# A nanobody against Bacteroidota arsenate reductase

This site on arsenate reductase (glutaredoxin) from Bacteroidota poses a mixed chemical problem. Helical glutamates lie beside aliphatic side chains and an asparagine-bearing loop, so a binder has to cover greasy surface without stranding polar groups away from water.

Target: MMIQILHNNRCSKSRCALQYLENEHIAHQVIPYLENPLNKEELRELINKLGITPEALVRKNEAVYKEHYQDKTFSDEEWISILTENPILIERPIVIKGNKAVIGRPLETVVELLKA

Starting nanobody: QVQLQESGGGLVQAGGSLRLSCAASERTDSIYRMGWFRQGPGKEREFAAAINLIFGVTYYADSVKGRFTISRDNDKNTVYLQMNSLKPDDTAVYYCAAEDVSRRRDYSTEKGYDYWGQGTQVTVSS

In silico complex, binder last:
Amino acid sequence: MMIQILHNNRCSKSRCALQYLENEHIAHQVIPYLENPLNKEELRELINKLGITPEALVRKNEAVYKEHYQDKTFSDEEWISILTENPILIERPIVIKGNKAVIGRPLETVVELLKA
Amino acid sequence: QVQLQESGGGLVQAGGSLRLSCAASERTDSIYRMGWFRQGPGKEREFAAAINLIFGVTYYADSVKGRFTISRDNDKNTVYLQMNSLKPDDTAVYYCAAEDVSRRRDYSTEKGYDYWGQGTQVTVSS
């Protein structure tokens, strides 16, 4: 079963997860989600694999969040649209194994996913 | 290099069914999406259906929605296009296409796909 990782090379946690996959010789596919953003349908399926709300995926320390979305209420569909249009807001790394995914924070979540 | 091989084309009466197959060579870890395009007589090649191999999302042109179903084998080297309720207007050469994971993700245009099969003819008689 092929493993996928949504990776941002500027993010130390994302590099840590990628290095773990490489050091363990786990076959994987890197998804460059910032350069090639997911569309809404793909993002919905990602969120389904994660088992969280769309809002839980949002990085609230980003400037775009603080400038445009902080202290406002949005529906799940509105959050999906916001995340699609602003992929930097998507928490990373995300590791996918078949029908399940985890946010790789901390790395132990990735280790546990790969053992399941 | 990824190579795609279509099969399952042929002649069928209107209202009938065909199942197309597309087998990909051994380079499966770089493929993000696979799809089918078709080119009817005197027409431009057009999108018919696609499936995202990671998220399972399927896409259909309006002209085939509800009649065509795209799916993937469990081994993930083969995709299928089940074509039901076929019409003479479905007559075309059907091309399998695959998108590399590193590419721009426009499922509905030829430019969104990196690898192409040779095509298989489907002819629907009245």

Every structure and outcome here is a computed prediction, untested by experiment. Numbering is sequential along each chain, with no antibody scheme. Swapped residues are always the binder's, and the partners they touch are the target's.

## CDR2 on the helix, CDR1 and CDR3 alongside

The first candidate has tyrosine in place of Phe55 and glutamine in place of Tyr59, both in CDR2. Phe55 rests against target Leu38, Glu42, Glu45, Leu46 and Ile96, while Tyr59 hydrogen-bonds to Asn39 and Glu42. The predicted effect on binding is strongly unfavorable. Tyr55 loses Glu45 and Leu46, and Gln59 bonds to Glu41 instead. The added hydroxyl may suit this greasy patch poorly.

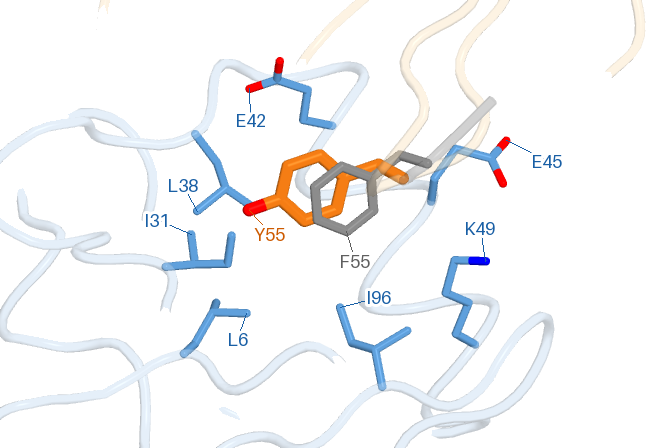
Tyrosine (orange) in place of Phe55 (gray), with target residues in blue, including Leu38, Glu42 and Ile96. Each close-up shows one of several predicted models, with close polar atoms joined by dashes; the description keeps to bonds found in a majority of the models.

Next come phenylalanine in place of CDR1's Ser30, which grazes Gln29, tyrosine in place of Phe55 and glutamate in place of Tyr59. Predicted affinity falls far below the start. Tyr55 keeps only Leu38 and Glu42, and Glu59 finds no steady partner, perhaps disfavored by the acidic helix.

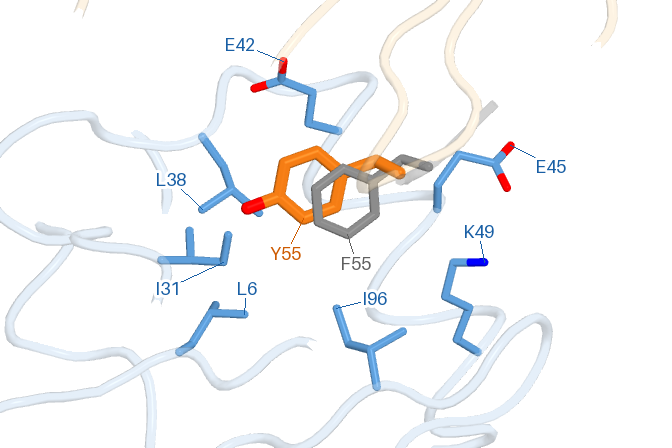
Tyrosine in place of Phe55, beside target Leu38, Glu42 and Glu45.

Another candidate puts asparagine in place of Ser30, tryptophan in place of Tyr32 and isoleucine in place of Val101. CDR1's Tyr32 hydrogen-bonds to Glu42, and CDR3's Val101 leans on Gln29. Modelled binding shows a gain, making this the current lead. Trp32 and Ile101 both reach target Ile31, Trp32 still covers Glu42, and binder Arg104 gains a salt bridge to that glutamate. Better hydrophobic coverage plausibly helps, though no swap is isolated.

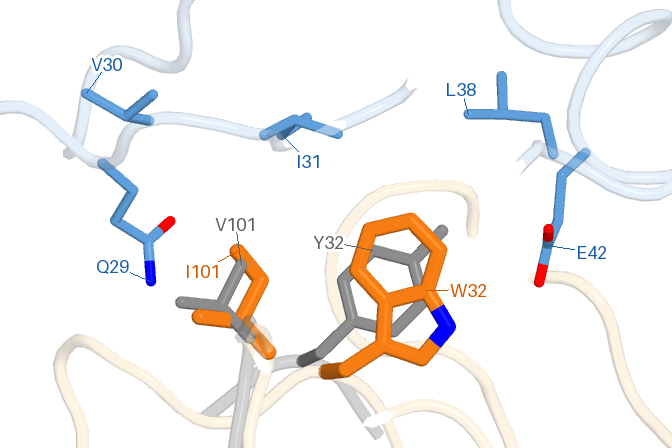
Isoleucine in place of Val101 and tryptophan in place of Tyr32, near target Gln29, Ile31 and Glu42.

On this lead go threonine in place of binder Ile31, histidine in place of Arg33 and asparagine in place of Val57. The isoleucine skims Gln29, Arg33 salt-bridges Glu42, and Val57 covers Glu41 and Glu42. The computed effect is very unfavorable. Asn57 bonds to Glu41's backbone, but His33 hardly reaches Glu42 and binder Tyr59 loses its hydrogen bonds, probably a poor trade.

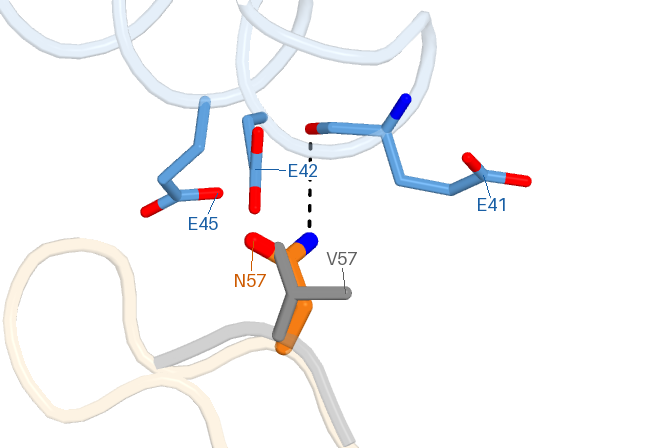
Asparagine in place of Val57, by target Glu41, Glu42 and Glu45.

Now take methionine in place of Phe55, whose patch in this lead includes Lys49, and glycine in place of Arg104, which engages Asn36, Pro37 and Glu42. Expected affinity falls. Met55 keeps all of that patch except Lys49, while Gly104 merely brushes Asn36, so either loss could contribute.

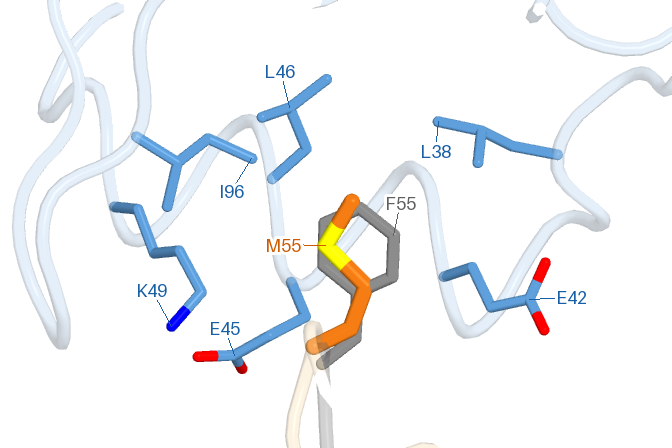
Methionine in place of Phe55, among target Leu38, Leu46 and Lys49.

The following candidate has tyrosine in place of Trp32, isoleucine in place of Arg33 and tryptophan in place of Ile54. The first two old residues touch Glu42, and Ile54 touches target Gln4 and Ile31. Predicted binding shows a large loss. Tyr32 bonds to Glu42 and Trp54 meets Ile31 and Pro32, but Ile33 makes no steady contact, and the missing polar partner may matter.

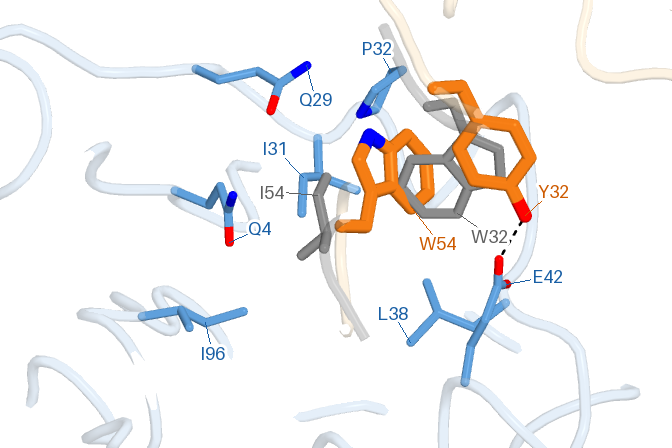
Tryptophan in place of Ile54 and tyrosine in place of Trp32, near target Ile31, Pro32 and Glu42.

Along the target's strand come tyrosine in place of Asn30, which grazes Gln29, valine in place of Trp32 and serine in place of Ile101, the pair covering target Ile31. The modelled effect is strongly unfavorable. Tyr30 makes a backbone hydrogen bond to Gln29, but the smaller side chains leave Ile31 and binder Arg33 loses its salt bridge, suggesting a loosened fit.

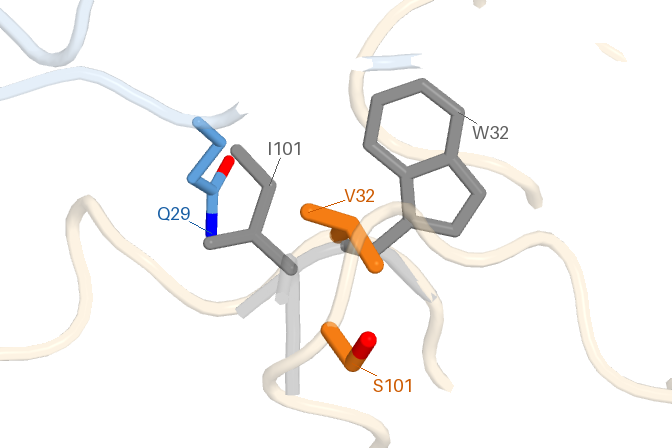
Valine in place of Trp32 and serine in place of Ile101, near target Gln29, with the old binder laid onto the new pose.

## The helical patch and the Asn36 loop

Consider serine in place of Thr28, threonine in place of Phe55 and glycine in place of Ser102. Thr28 has no steady partner, Phe55 covers its patch, and Ser102's backbone bonds to Asn36. Predicted affinity drops sharply. The binder cannot be placed reliably, so contacts offer no explanation.

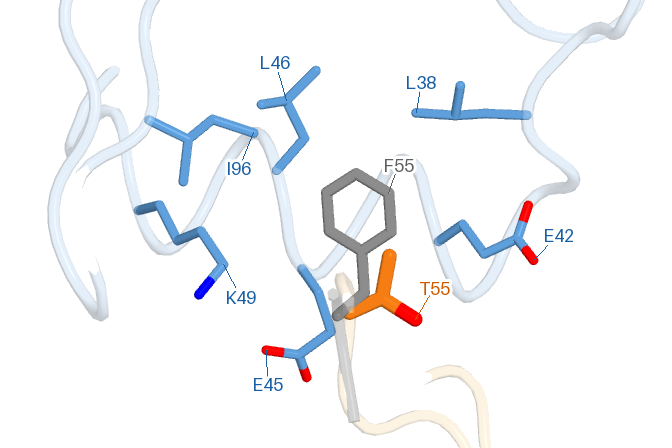
Threonine in place of Phe55, laid onto the lead's pose near target Leu38, Glu42 and Leu46.

Then come histidine in place of Asp29, whose backbone bonds to Gln29, proline in place of Arg33 and aspartate in place of Arg104. Both arginines pair with Glu42. Computed binding suffers a large loss, with no dependable pose. Removing both bridges while adding an acid is a plausible cause.

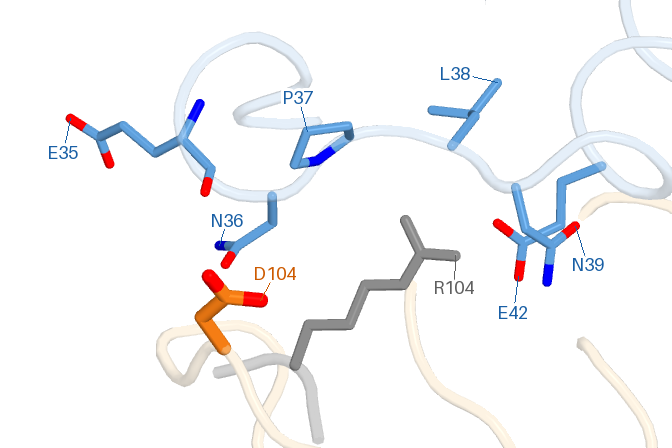
Aspartate in place of Arg104, laid onto the lead's pose near target Asn36, Pro37 and Glu42.

Arginine in place of Phe55, threonine in place of Tyr59 and serine in place of Ile101 alter residues touching the helix, Asn39 and target Ile31. The predicted effect is very unfavorable. No trustworthy arrangement emerges, and the swaps' contributions cannot be separated.

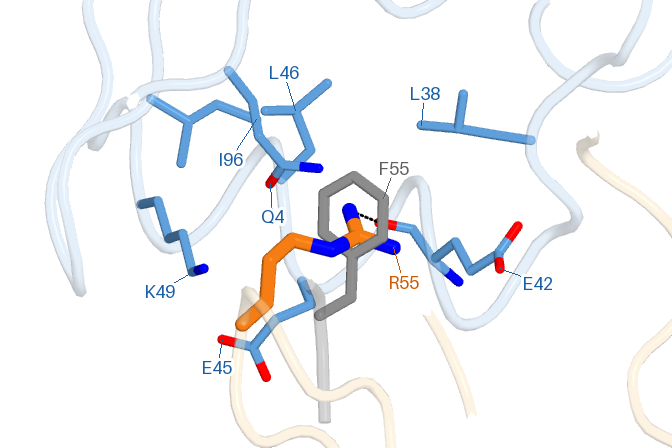
Arginine in place of Phe55, near target Glu42, Glu45 and Lys49.

Serine in place of Tyr59 and isoleucine in place of Ser102 change the hydrogen-bond partners of Asn39, Glu42 and Asn36. Modelled affinity falls steeply. Ser59 seems too short to reach the target, Ile102 only skims Pro32 and Asn36, and binder Arg104 loses its salt bridge.

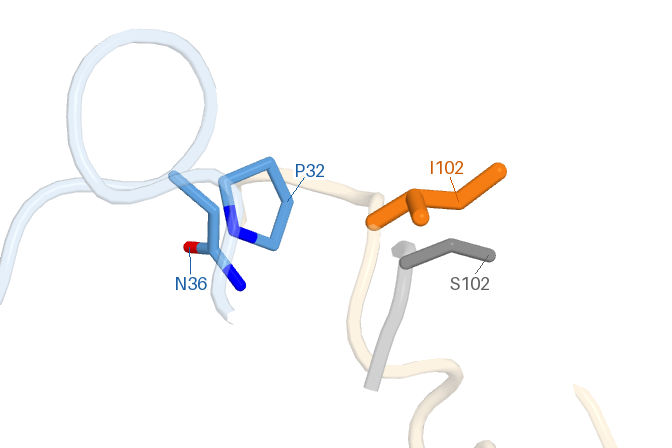
Isoleucine in place of Ser102, beside target Pro32 and Asn36.

Another combination is tyrosine in place of Trp32, leucine in place of Phe55 and glutamine in place of Glu99. Both old aromatics lie against Glu42, while Glu99 has no steady contact. Expected binding shows a large loss. The pose is too uncertain to say which swap is responsible.

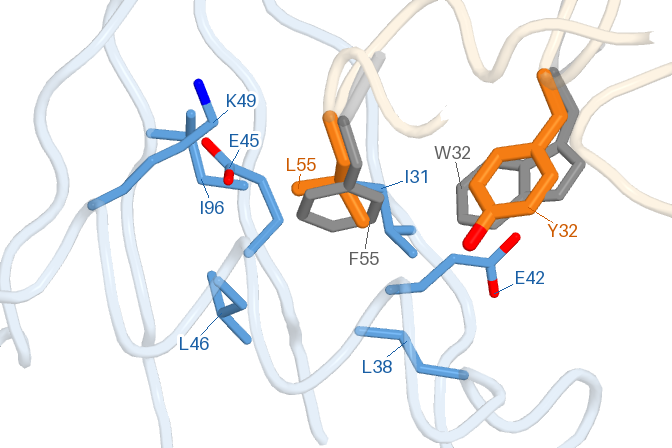
Leucine in place of Phe55 and tyrosine in place of Trp32, near target Ile31, Glu42 and Leu46.

## Around Glu42 and out to the rim

Here we have tyrosine in place of Arg33, which bridges to Glu42, and proline in place of Asp100, which lacks a steady partner. The predicted effect is favorable, and this becomes the current lead. Tyr33 both hydrogen-bonds to Glu42 and lies against it, so positive charge appears dispensable here. Pro100 stays off the target but might stiffen CDR3; the credit cannot be divided.

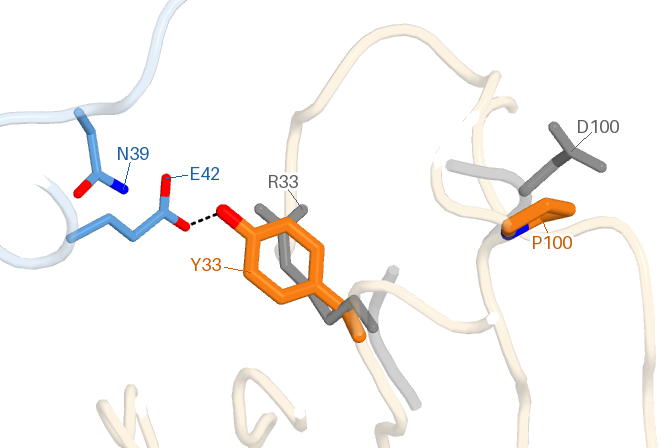
Tyrosine in place of Arg33 and proline in place of Asp100, with target Asn39 and Glu42.

This lead receives tyrosine in place of Phe55, still on its patch, and lysine in place of Arg104, now only brushing Asn36. Computed affinity falls sharply. Lys104 is similarly peripheral, while Tyr55 loses Glu45, Leu46 and Lys49. Suspicion again rests on the hydroxyl, although it is never tested alone.

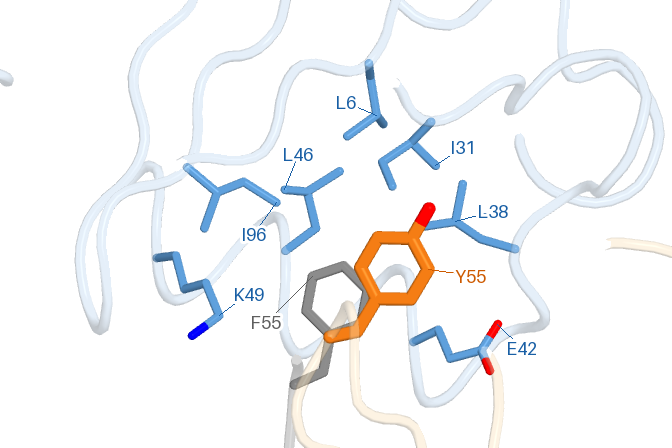
Tyrosine in place of Phe55, among target Leu38, Glu42 and Ile96.

Next are isoleucine in place of Asp29, glutamate in place of Phe55 and threonine in place of Arg105. The old residues contact Met2, the helical patch and Asn36's backbone, respectively. Predicted binding shows a heavy loss, without a reliable pose. A carboxylate beside target Glu42 and Glu45 would probably be repelled.

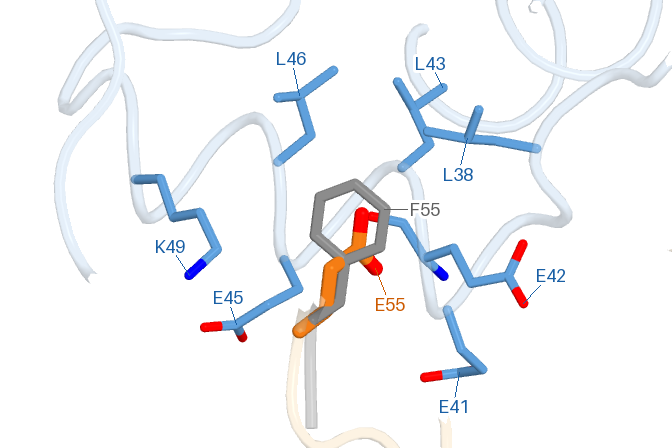
Glutamate in place of Phe55, laid onto the lead's pose near target Glu41, Glu42 and Glu45.

At the rim, tryptophan in place of Arg27 and leucine in place of Arg103 change residues that just graze Met2 and Asn36. The modelled effect is unfavorable. Neither newcomer gains a firm contact, and binder Asp29 and Tyr33 lose packing, so the cost may be indirect.

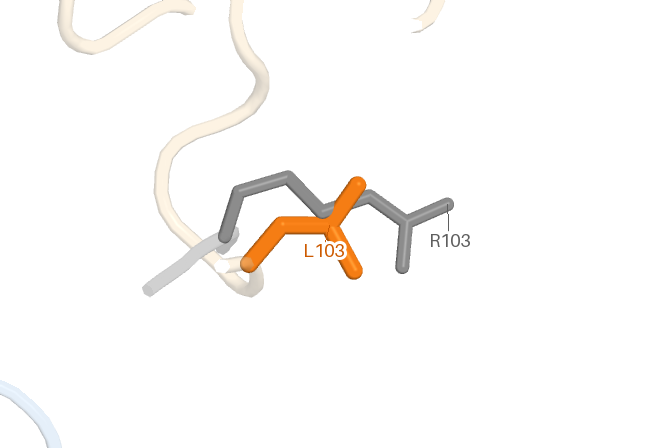
Leucine in place of Arg103, with no target residue close enough to draw.

Take aspartate in place of Tyr33, tyrosine in place of Ile101 and serine in place of Arg105. Tyr33 holds Glu42, Ile101 covers target Gln29 and Ile31, and Arg105 bonds to Asn36. Expected affinity drops steeply. Tyr101 shifts to Pro32, Ser105 disengages, and Asp33 sits close to Glu42, where like charges probably repel.

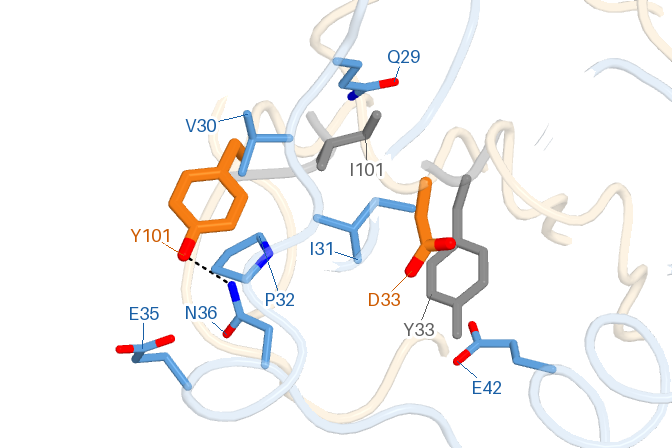
Tyrosine in place of Ile101 and aspartate in place of Tyr33, near target Ile31, Pro32 and Glu42.

A further candidate has leucine in place of Phe55 on the helical patch, glutamine in place of the unengaged Glu99, and asparagine in place of Arg103, which skims Asn36. Predicted binding shows a gain over the current lead, and the swaps are kept. Leu55 touches just Glu42, Glu45 and Lys49, the other two make no steady contact, and binder Arg104 gains a bond to Asn36's backbone. These contacts do not readily explain the gain. Leu55 and Gln99 fare badly alongside Tyr32 on the previous lead, so context appears to matter.

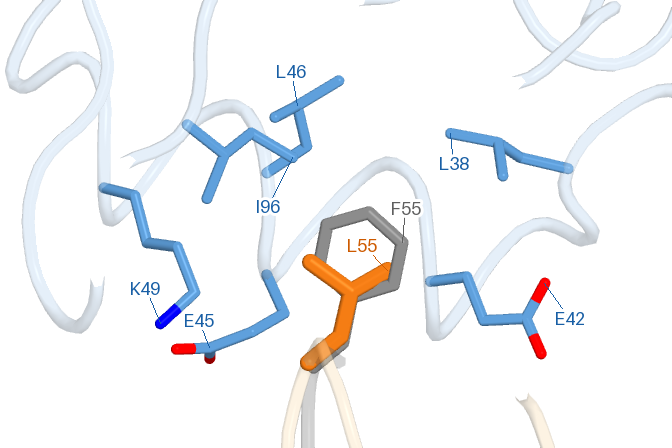
Leucine in place of Phe55, beside target Glu42, Glu45 and Lys49.

## The assembled interface

That last candidate is the best overall, predicted to bind far better than the start. It carries Asn30, Trp32, Tyr33, Leu55, Gln99, Pro100, Ile101 and Asn103.

Final nanobody: QVQLQESGGGLVQAGGSLRLSCAASERTDNIWYMGWFRQGPGKEREFAAAINLILGVTYYADSVKGRFTISRDNDKNTVYLQMNSLKPDDTAVYYCAAQPISNRRDYSTEKGYDYWGQGTQVTVSS

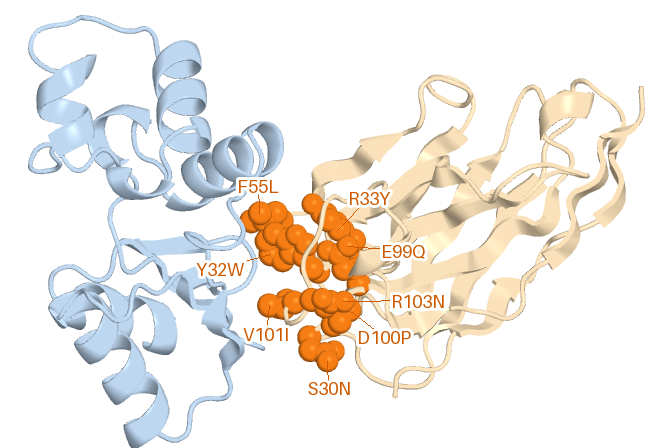
The final complex, with the target pale blue, the binder pale orange and side chains changed from the start as orange spheres.

The predictions favor surrounding target Glu42 with hydrogen-bond donors, here binder Tyr33, Asn52 and Tyr59, the last also reaching target Asn39. Around them they favor nonpolar binder side chains: Trp32 over target Ile31 and Leu38, Ile54 and Ile101 against the strands, and Val57 with leucine or phenylalanine at 55 along the helix. At the edges, binder Arg104 holds the Asn36 loop and Asp29 meets Met2.

They disfavor polar or charged side chains at binder position 55, an acid at 33, shorter replacements for Tyr59 and small residues at 32 and 101. Because every candidate combines swaps, each of these preferences is an inference that may depend on the neighboring residues.